Researcher: The target is the phosphate-specific transport system accessory protein PhoU, from Gammaproteobacteria.

Target sequence: MDRGTDTGIEENAVEDTSQPHPHIVRSFDEQIGNLRSLMLEMGGTVEAQVQDAVDALHNEDVDQARLVIVRDQVVNSQDVQLDEEIVNFIALRQSMGGDLRTVVSIAKAVTDLERIGDEAEKIARMTVQMYGEDSQPPKKRLLRHIRPMAKRASELLRNSLNSFARLDVEEAVLVSQGDEELDQDLQSALRELMTYIMEDPRIIGHAMKVVWVVKALERIGDHAKNISEYTIYLVKGKDVRHTSPDVMHDVLDAHD

Starting minibinder: MKLIFSFDYLVALFYEAASFKRAGDDKKFEAALSLIEKILDVAMDKFDDDDDDFDDFFDDDGDFFFDDDDLDDFDDADFELADELYQMRKKKR

A model of the two together, with the target as the first chain:
Amino acid sequence: MDRGTDTGIEENAVEDTSQPHPHIVRSFDEQIGNLRSLMLEMGGTVEAQVQDAVDALHNEDVDQARLVIVRDQVVNSQDVQLDEEIVNFIALRQSMGGDLRTVVSIAKAVTDLERIGDEAEKIARMTVQMYGEDSQPPKKRLLRHIRPMAKRASELLRNSLNSFARLDVEEAVLVSQGDEELDQDLQSALRELMTYIMEDPRIIGHAMKVVWVVKALERIGDHAKNISEYTIYLVKGKDVRHTSPDVMHDVLDAHD
Amino acid sequence: MKLIFSFDYLVALFYEAASFKRAGDDKKFEAALSLIEKILDVAMDKFDDDDDDFDDFFDDDGDFFFDDDDLDDFDDADFELADELYQMRKKKR
């Protein structure tokens, strides 16, 4: 049959000769585990890109901002690698039910992570626009919302990735609530910027550049919320599909 | 249907929203903010993966077009407000 405890060996637990190959089952689980690991690695890269983009803006560091722009190629390479591995998984395997849901959720999370990488790049490009050669930097008062919003957006991204890694629905719900607060932060920033524009219309060019940054931060939060929703879908949809009415009621009560 | 969108149009929307706030018209102010956010989402989606378009937009070269797919998330109220703001700009000219 198989070598004892080796990963390629164990015949099924009941020693049933009619069972599918244990290696087919392990290869399936190993491929899904690999996809999850690559997605979470991409998440870490994107998280670092967001932090580096915000740091570059805060420090007025155009050189760091240009590095963030170049390093987006790493995120793009991770996106391409995952797309290829997902397509290969689907083409070589005919997943049923829960396994297919997991792969689809990973694919959707990868899309949202690539979009977060794009937002980090936009923030970095705006740093170059604000502080590059022949630029007149904006007054610091226009930037006051950026750091608090960036902290919240980064926390939402981190928590959404942790929630997905742990399949933690309670943490995923908290991400959704935090995204609502980030939307309110955006609204407050827009209202304050409009007040400054009414006081001095000559700052409109700088104010619009700040609007792009704070909107990019809010969009990062939106994508983090999407990732947390995939966690909820993955846990609740899987449980509900195999769950009796009594167990389903308990699951809903546990999420109170 | 295609809409030409520019940095100048976005600036004009900000001025009109601020004007509603100055006049105390909180309903139009909030509606204008919501419209601005939707327009920003569409514009920022169109800059994904196109570094040259982003830089051109802020360097005074940028116009871009919203088509029917870009406007999927606009409801009737959004279109009505956008038309109202356009008509208001025409009257001021």

Nothing here is measured; every structure and effect on binding is a model's prediction.

Would V11S, in the binder's first helix, tighten or loosen the grip on the target?

Modeller: Tighten it, the model predicts. Valine rests against the target's Ile204, and the smaller, polar serine keeps that contact. Elsewhere, binder Phe14 reaches target Leu193 and binder Asp55 gains a hydrogen bond to target Gln129, though no clear cause emerges. This candidate becomes the parent for further mutations.

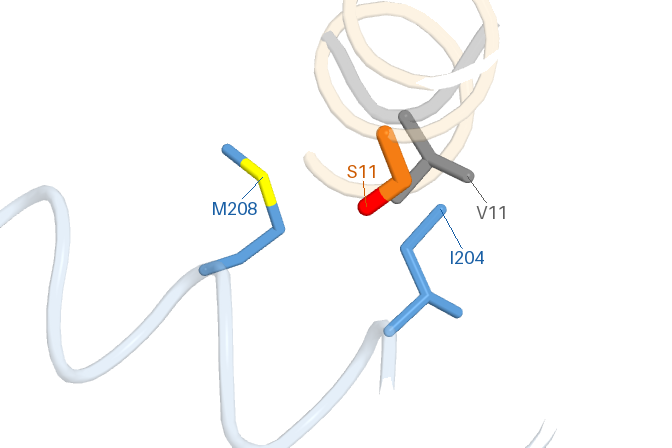
V11S beside the target's Ile204 and Met208, with the old side chain gray, the new one orange and target residues blue. In every panel, a dashed line is a polar contact in that particular model; the text follows the consensus of the predictions, so the two can differ.

Researcher: Does a candidate with M44F and D48E, in the second helix, bind less well than the parent?

Modeller: No, about as well, by prediction. Phe44 keeps methionine's contacts with the target's Trp212, Lys215, Ala216 and Arg219, but exchanges Lys122 for Glu119. The longer Glu48 still pairs with target Arg219 and trades a salt bridge to Lys122 for one to Arg115. These exchanges may balance out. The parent stays.

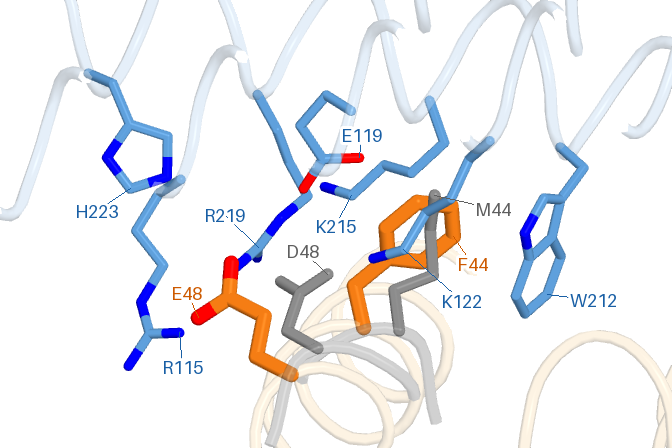
M44F and D48E among target residues including Arg115, Lys122, Trp212 and Arg219.

Researcher: Would D41N with D45H disrupt binding?

Modeller: Yes, predicted binding is severely disrupted. In the second helix, Asp41 forms salt bridges with the target's Lys215 and Arg219, and Asp45 with Arg219. Neither replacement holds a steady contact, and the binder shifts position. Removing negative charge opposite this basic patch is the likely cause, though the mutations cannot be judged separately. Both are dropped.

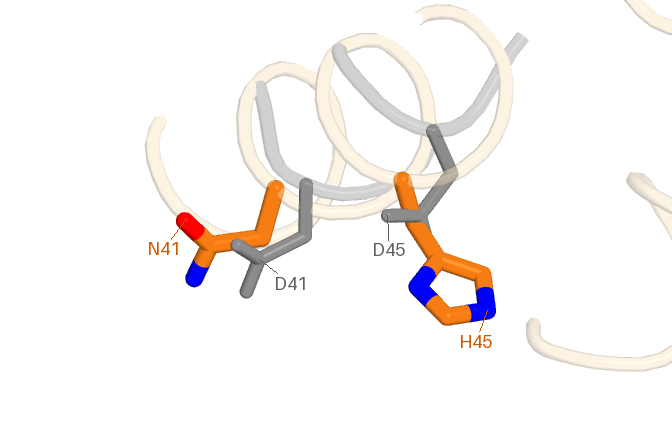
D41N and D45H, with the old binder laid onto the new pose and no target residue near enough to draw.

Researcher: Would E37D, earlier in that helix, tighten or loosen the grip?

Modeller: Neither, the prediction suggests. The shorter aspartate gains a salt bridge to the target's Lys215 but, like glutamate, sits near the target's negatively charged Asp183. Binder Asp55 also loses its hydrogen bond. The new charge pair brings no evident net benefit, so Glu37 stays.

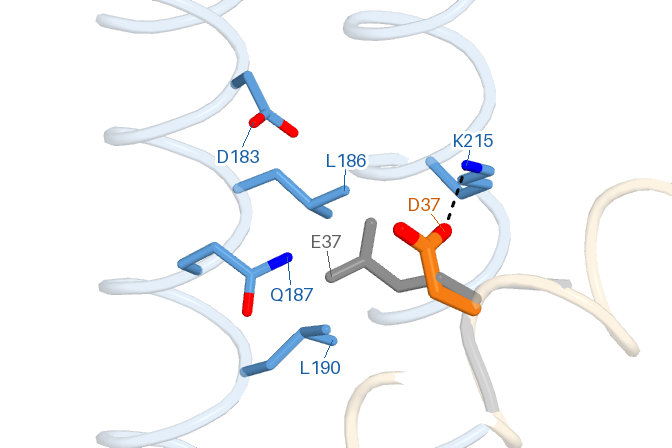
E37D with the target's Asp183, Leu186, Gln187, Leu190 and Lys215.

Researcher: Does the S19A candidate bind less well than the parent?

Modeller: No, it is expected to bind about equally. Serine and alanine both merely graze the target's Met198 from the first helix, so the hydroxyl probably contributes little. The parent is unchanged.

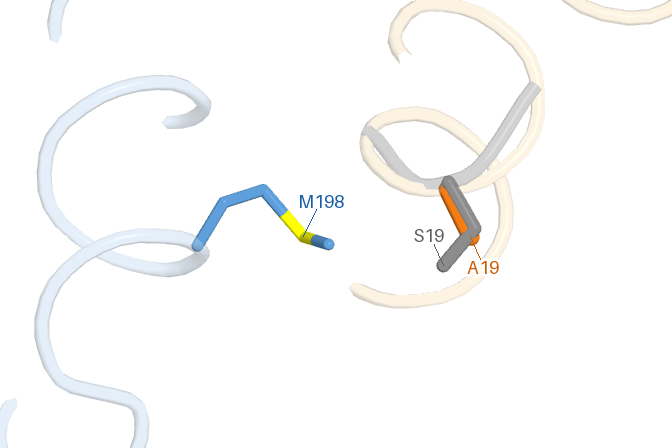
S19A near the target's Met198.

Researcher: Would R22K, M44F and F54V together disrupt binding?

Modeller: No, they enhance predicted binding. Lys22, in the first helix, leans on the target's Met198 as arginine does. Phe44 lays a rigid hydrophobic ring against target Trp212, Ala216 and the long side chains of Lys122, Lys215 and Arg219. In the third helix, Val54 gives up phenylalanine's packing with target Lys122, Arg125, Met126 and Trp212, leaving only light contact.

Positions 44 and 54 share target partners, so shrinking one may make room for a ring at the other. That is only an inference, and no single mutation can take the credit. All three enter the parent.

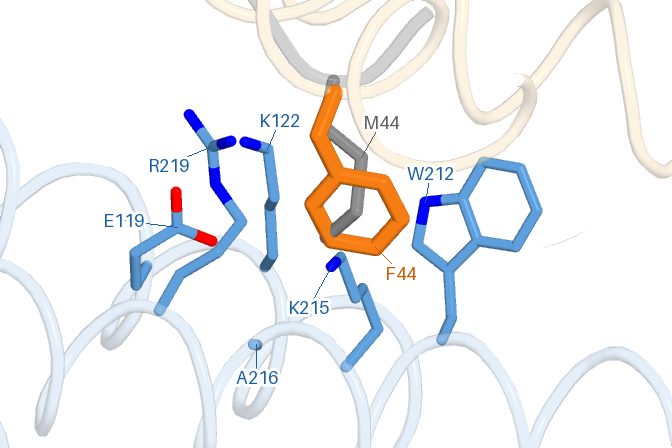
M44F amid the target's Glu119, Lys122, Trp212, Lys215, Ala216 and Arg219.

Researcher: Would A17G with E37L tighten or loosen the grip?

Modeller: Tighten it, as modelled. Gly17, in the first helix, gives up most of alanine's contact with the target's Met194, which binder Ile36 now meets. Glu37 only skims target Leu186, Gln187 and Leu190, whereas Leu37 settles against them. A nonpolar side chain plausibly suits those leucines better than either acid, although its share of the gain is not isolated. Both mutations carry forward.

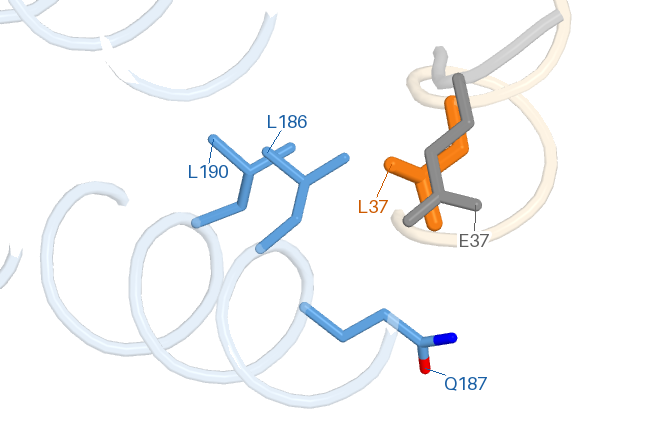
E37L against the target's Leu186, Gln187 and Leu190.

Researcher: Does a candidate with F7Y and F29E bind less well than the parent?

Modeller: Yes, far less well in the prediction. Tyr7, in the first helix, preserves phenylalanine's contact with the target's Met208. In the second helix, Phe29 covers target Arg191 and Met194, while Glu29 only brushes Arg191, and binder Ile36 loses Met194 too. Uncovering that methionine looks the likelier problem, but this pair alone cannot settle it. Neither is kept.

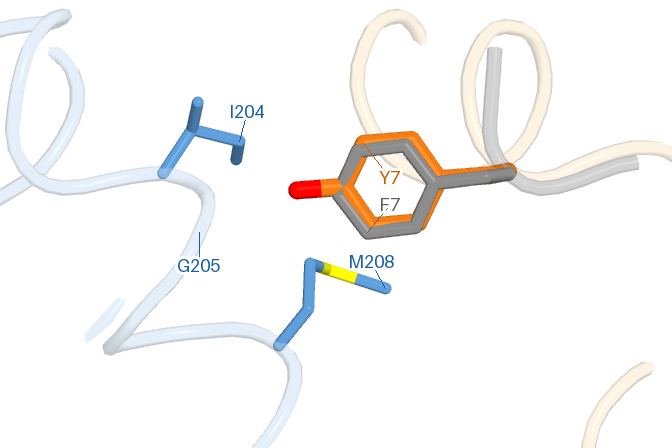
F7Y by the target's Ile204, Gly205 and Met208.

Researcher: Would F7Y with D48E disrupt binding?

Modeller: No, computed binding looks undisturbed. Tyr7 again lies against the target's Met208, and Glu48 again swaps target Lys122 for Arg115 while retaining Arg219. The added hydroxyl seems tolerated, which points toward F29E in the previous candidate. Without a gain, the parent stands.

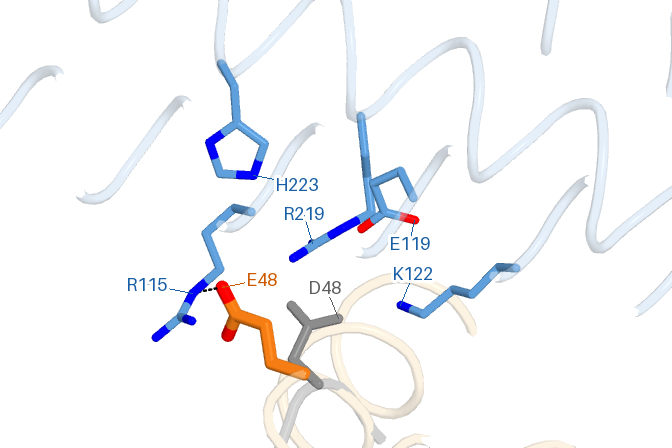
D48E with the target's Arg115, Glu119, Lys122, Arg219 and His223.

Researcher: Would L10F, F14A and L40M tighten or loosen the grip?

Modeller: Loosen it greatly, the model says. From the first helix, Phe14 spans the target's Leu190, Met194, Ile197, Met208 and Val211, a hydrophobic surface that alanine hardly reaches. Phe10 adds target Met194 and Ile204 to leucine's Met208 contact. In the second helix, Met40 leaves target Val211 and Lys215 for Leu190, Met208 and Trp212. The binder shifts, perhaps to fill the space left by the Phe14 ring, though any of these mutations could contribute. All are discarded.

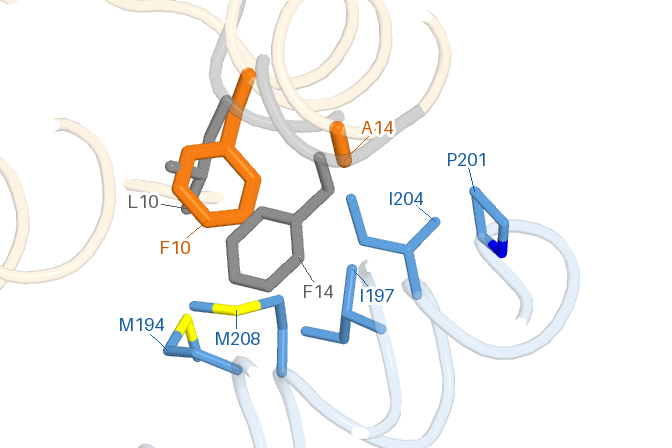
F14A and L10F near the target's Met194, Ile197, Pro201, Ile204 and Met208, with the old binder laid onto the new pose.

Researcher: Does the L37F candidate bind less well than the parent?

Modeller: Yes, its predicted binding is much weaker. Phenylalanine meets the same target residues as leucine, Leu186, Gln187 and Leu190, so the contacts do not explain the loss. The broad, rigid ring may simply fit poorly. Leu37 stays.

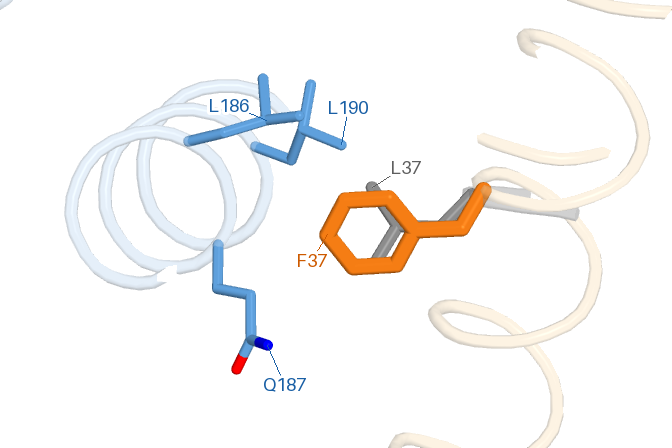
L37F beside the target's Leu186, Gln187 and Leu190.

Researcher: Would F29E alone disrupt binding?

Modeller: Yes, the modelled disruption is large, so this mutation is enough to account for the loss seen alongside F7Y. Glutamate abandons the target's Met194 and forms no salt bridge with Arg191, despite their opposite charges. Binder Ile36 loses Met194, and binder Lys22 loses target Met198. The site appears to need a broad nonpolar face, and the parent keeps Phe29.

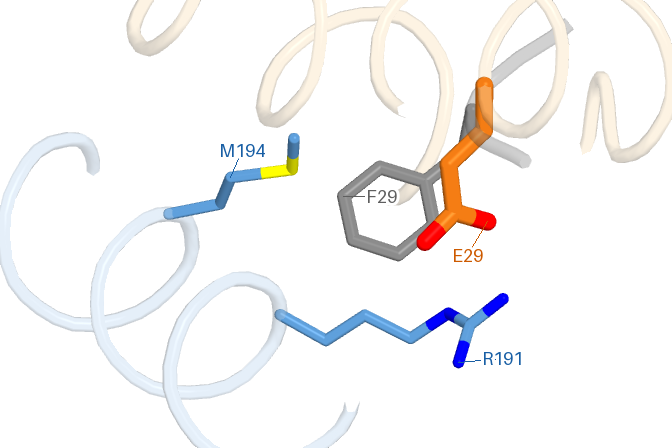
F29E near the target's Arg191 and Met194.

Researcher: Would F29S, E30D and F58L tighten or loosen the grip?

Modeller: Loosen it sharply, by prediction. Ser29 loses the target's Arg191 and scarcely reaches Met194, while neighbouring Asp30 preserves glutamate's salt bridge to Arg191. In the third helix, Leu58 retains target Met126 and Trp212 but loses phenylalanine's contacts with Gln129, Met208 and Lys209. The result fits a need for the ring at position 29, although the smaller residue at 58 may also cost something. None is adopted.

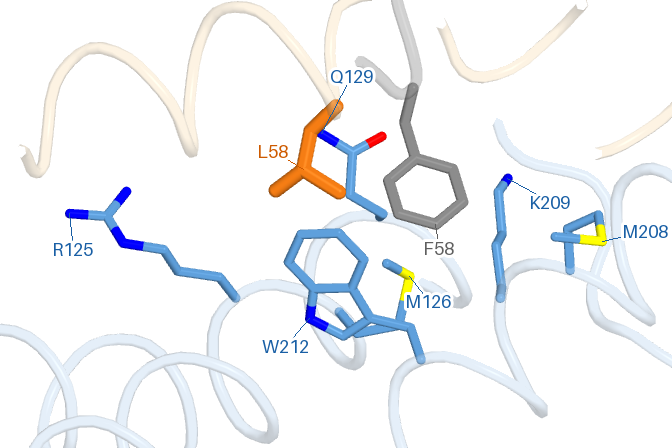
F58L among the target's Arg125, Met126, Gln129, Met208, Lys209 and Trp212.

Researcher: Does a candidate with F7Y, K21I and D48E bind less well than the parent?

Modeller: No, predicted binding is about the same. Lys21, in the first helix, has no lasting target contact, whereas Ile21 meets the target's Met194 and Thr195. Tyr7 keeps target Met208, and Glu48 pairs with target Arg115 instead of Lys122 and Arg219, close to the like-charged Asp118. The extra packing brings no net gain, so the parent remains.

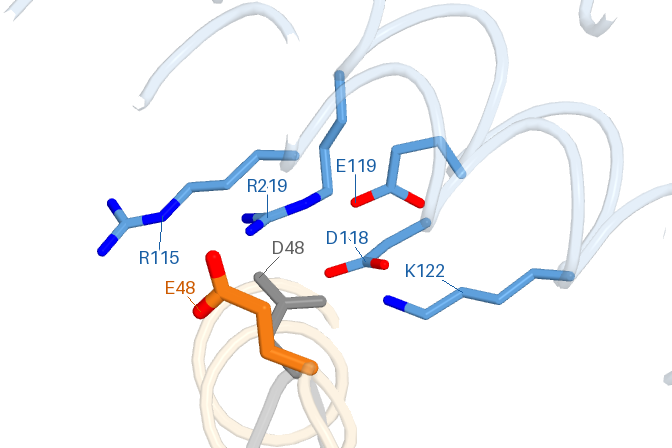
D48E with the target's Arg115, Asp118, Glu119, Lys122 and Arg219.

Researcher: Which design comes out best overall?

Modeller: The one carrying V11S, A17G, R22K, E37L, M44F and F54V. It is predicted to bind far better than the starting design, with a confidently modelled interface.

Final sequence: MKLIFSFDYLSALFYEGASFKKAGDDKKFEAALSLILKILDVAFDKFDDDDDDVDDFFDDDGDFFFDDDDLDDFDDADFELADELYQMRKKKR

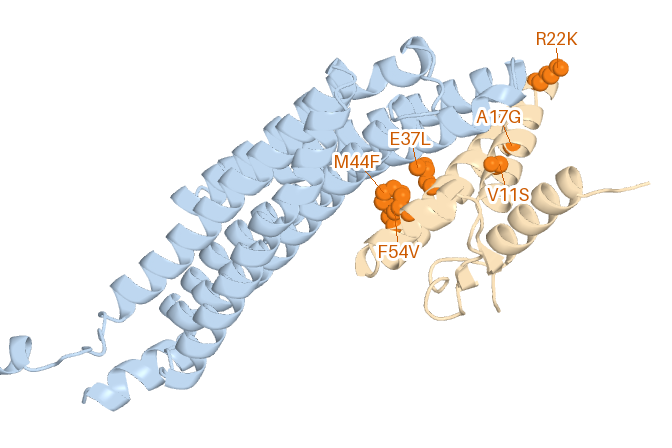
The whole final complex, with the target pale blue, the binder pale orange and side chains that differ from the start as orange spheres.

Researcher: What does this target want from a binder?

Modeller: The predictions favor hydrophobic cover along its helices, flanked by acids. Binder Phe29 belongs over target Arg191 and Met194, and leucine at 37 against target Leu186 and Leu190. On evidence from combined mutations, they also favor Phe14 on the surface around target Met194 and Met208, Phe58 near target Trp212, and Phe44 paired with a small residue at 54. Binder Asp41 and Asp45 supply negative charge opposite target Lys215 and Arg219.

Serine is preferred to valine at binder position 11, while Tyr7, Ala19, Ile21 and Glu48 appear tolerated without benefit. The changes to avoid are a polar residue at 29, phenylalanine at 37, removing both acids at 41 and 45, and probably shrinking Phe14.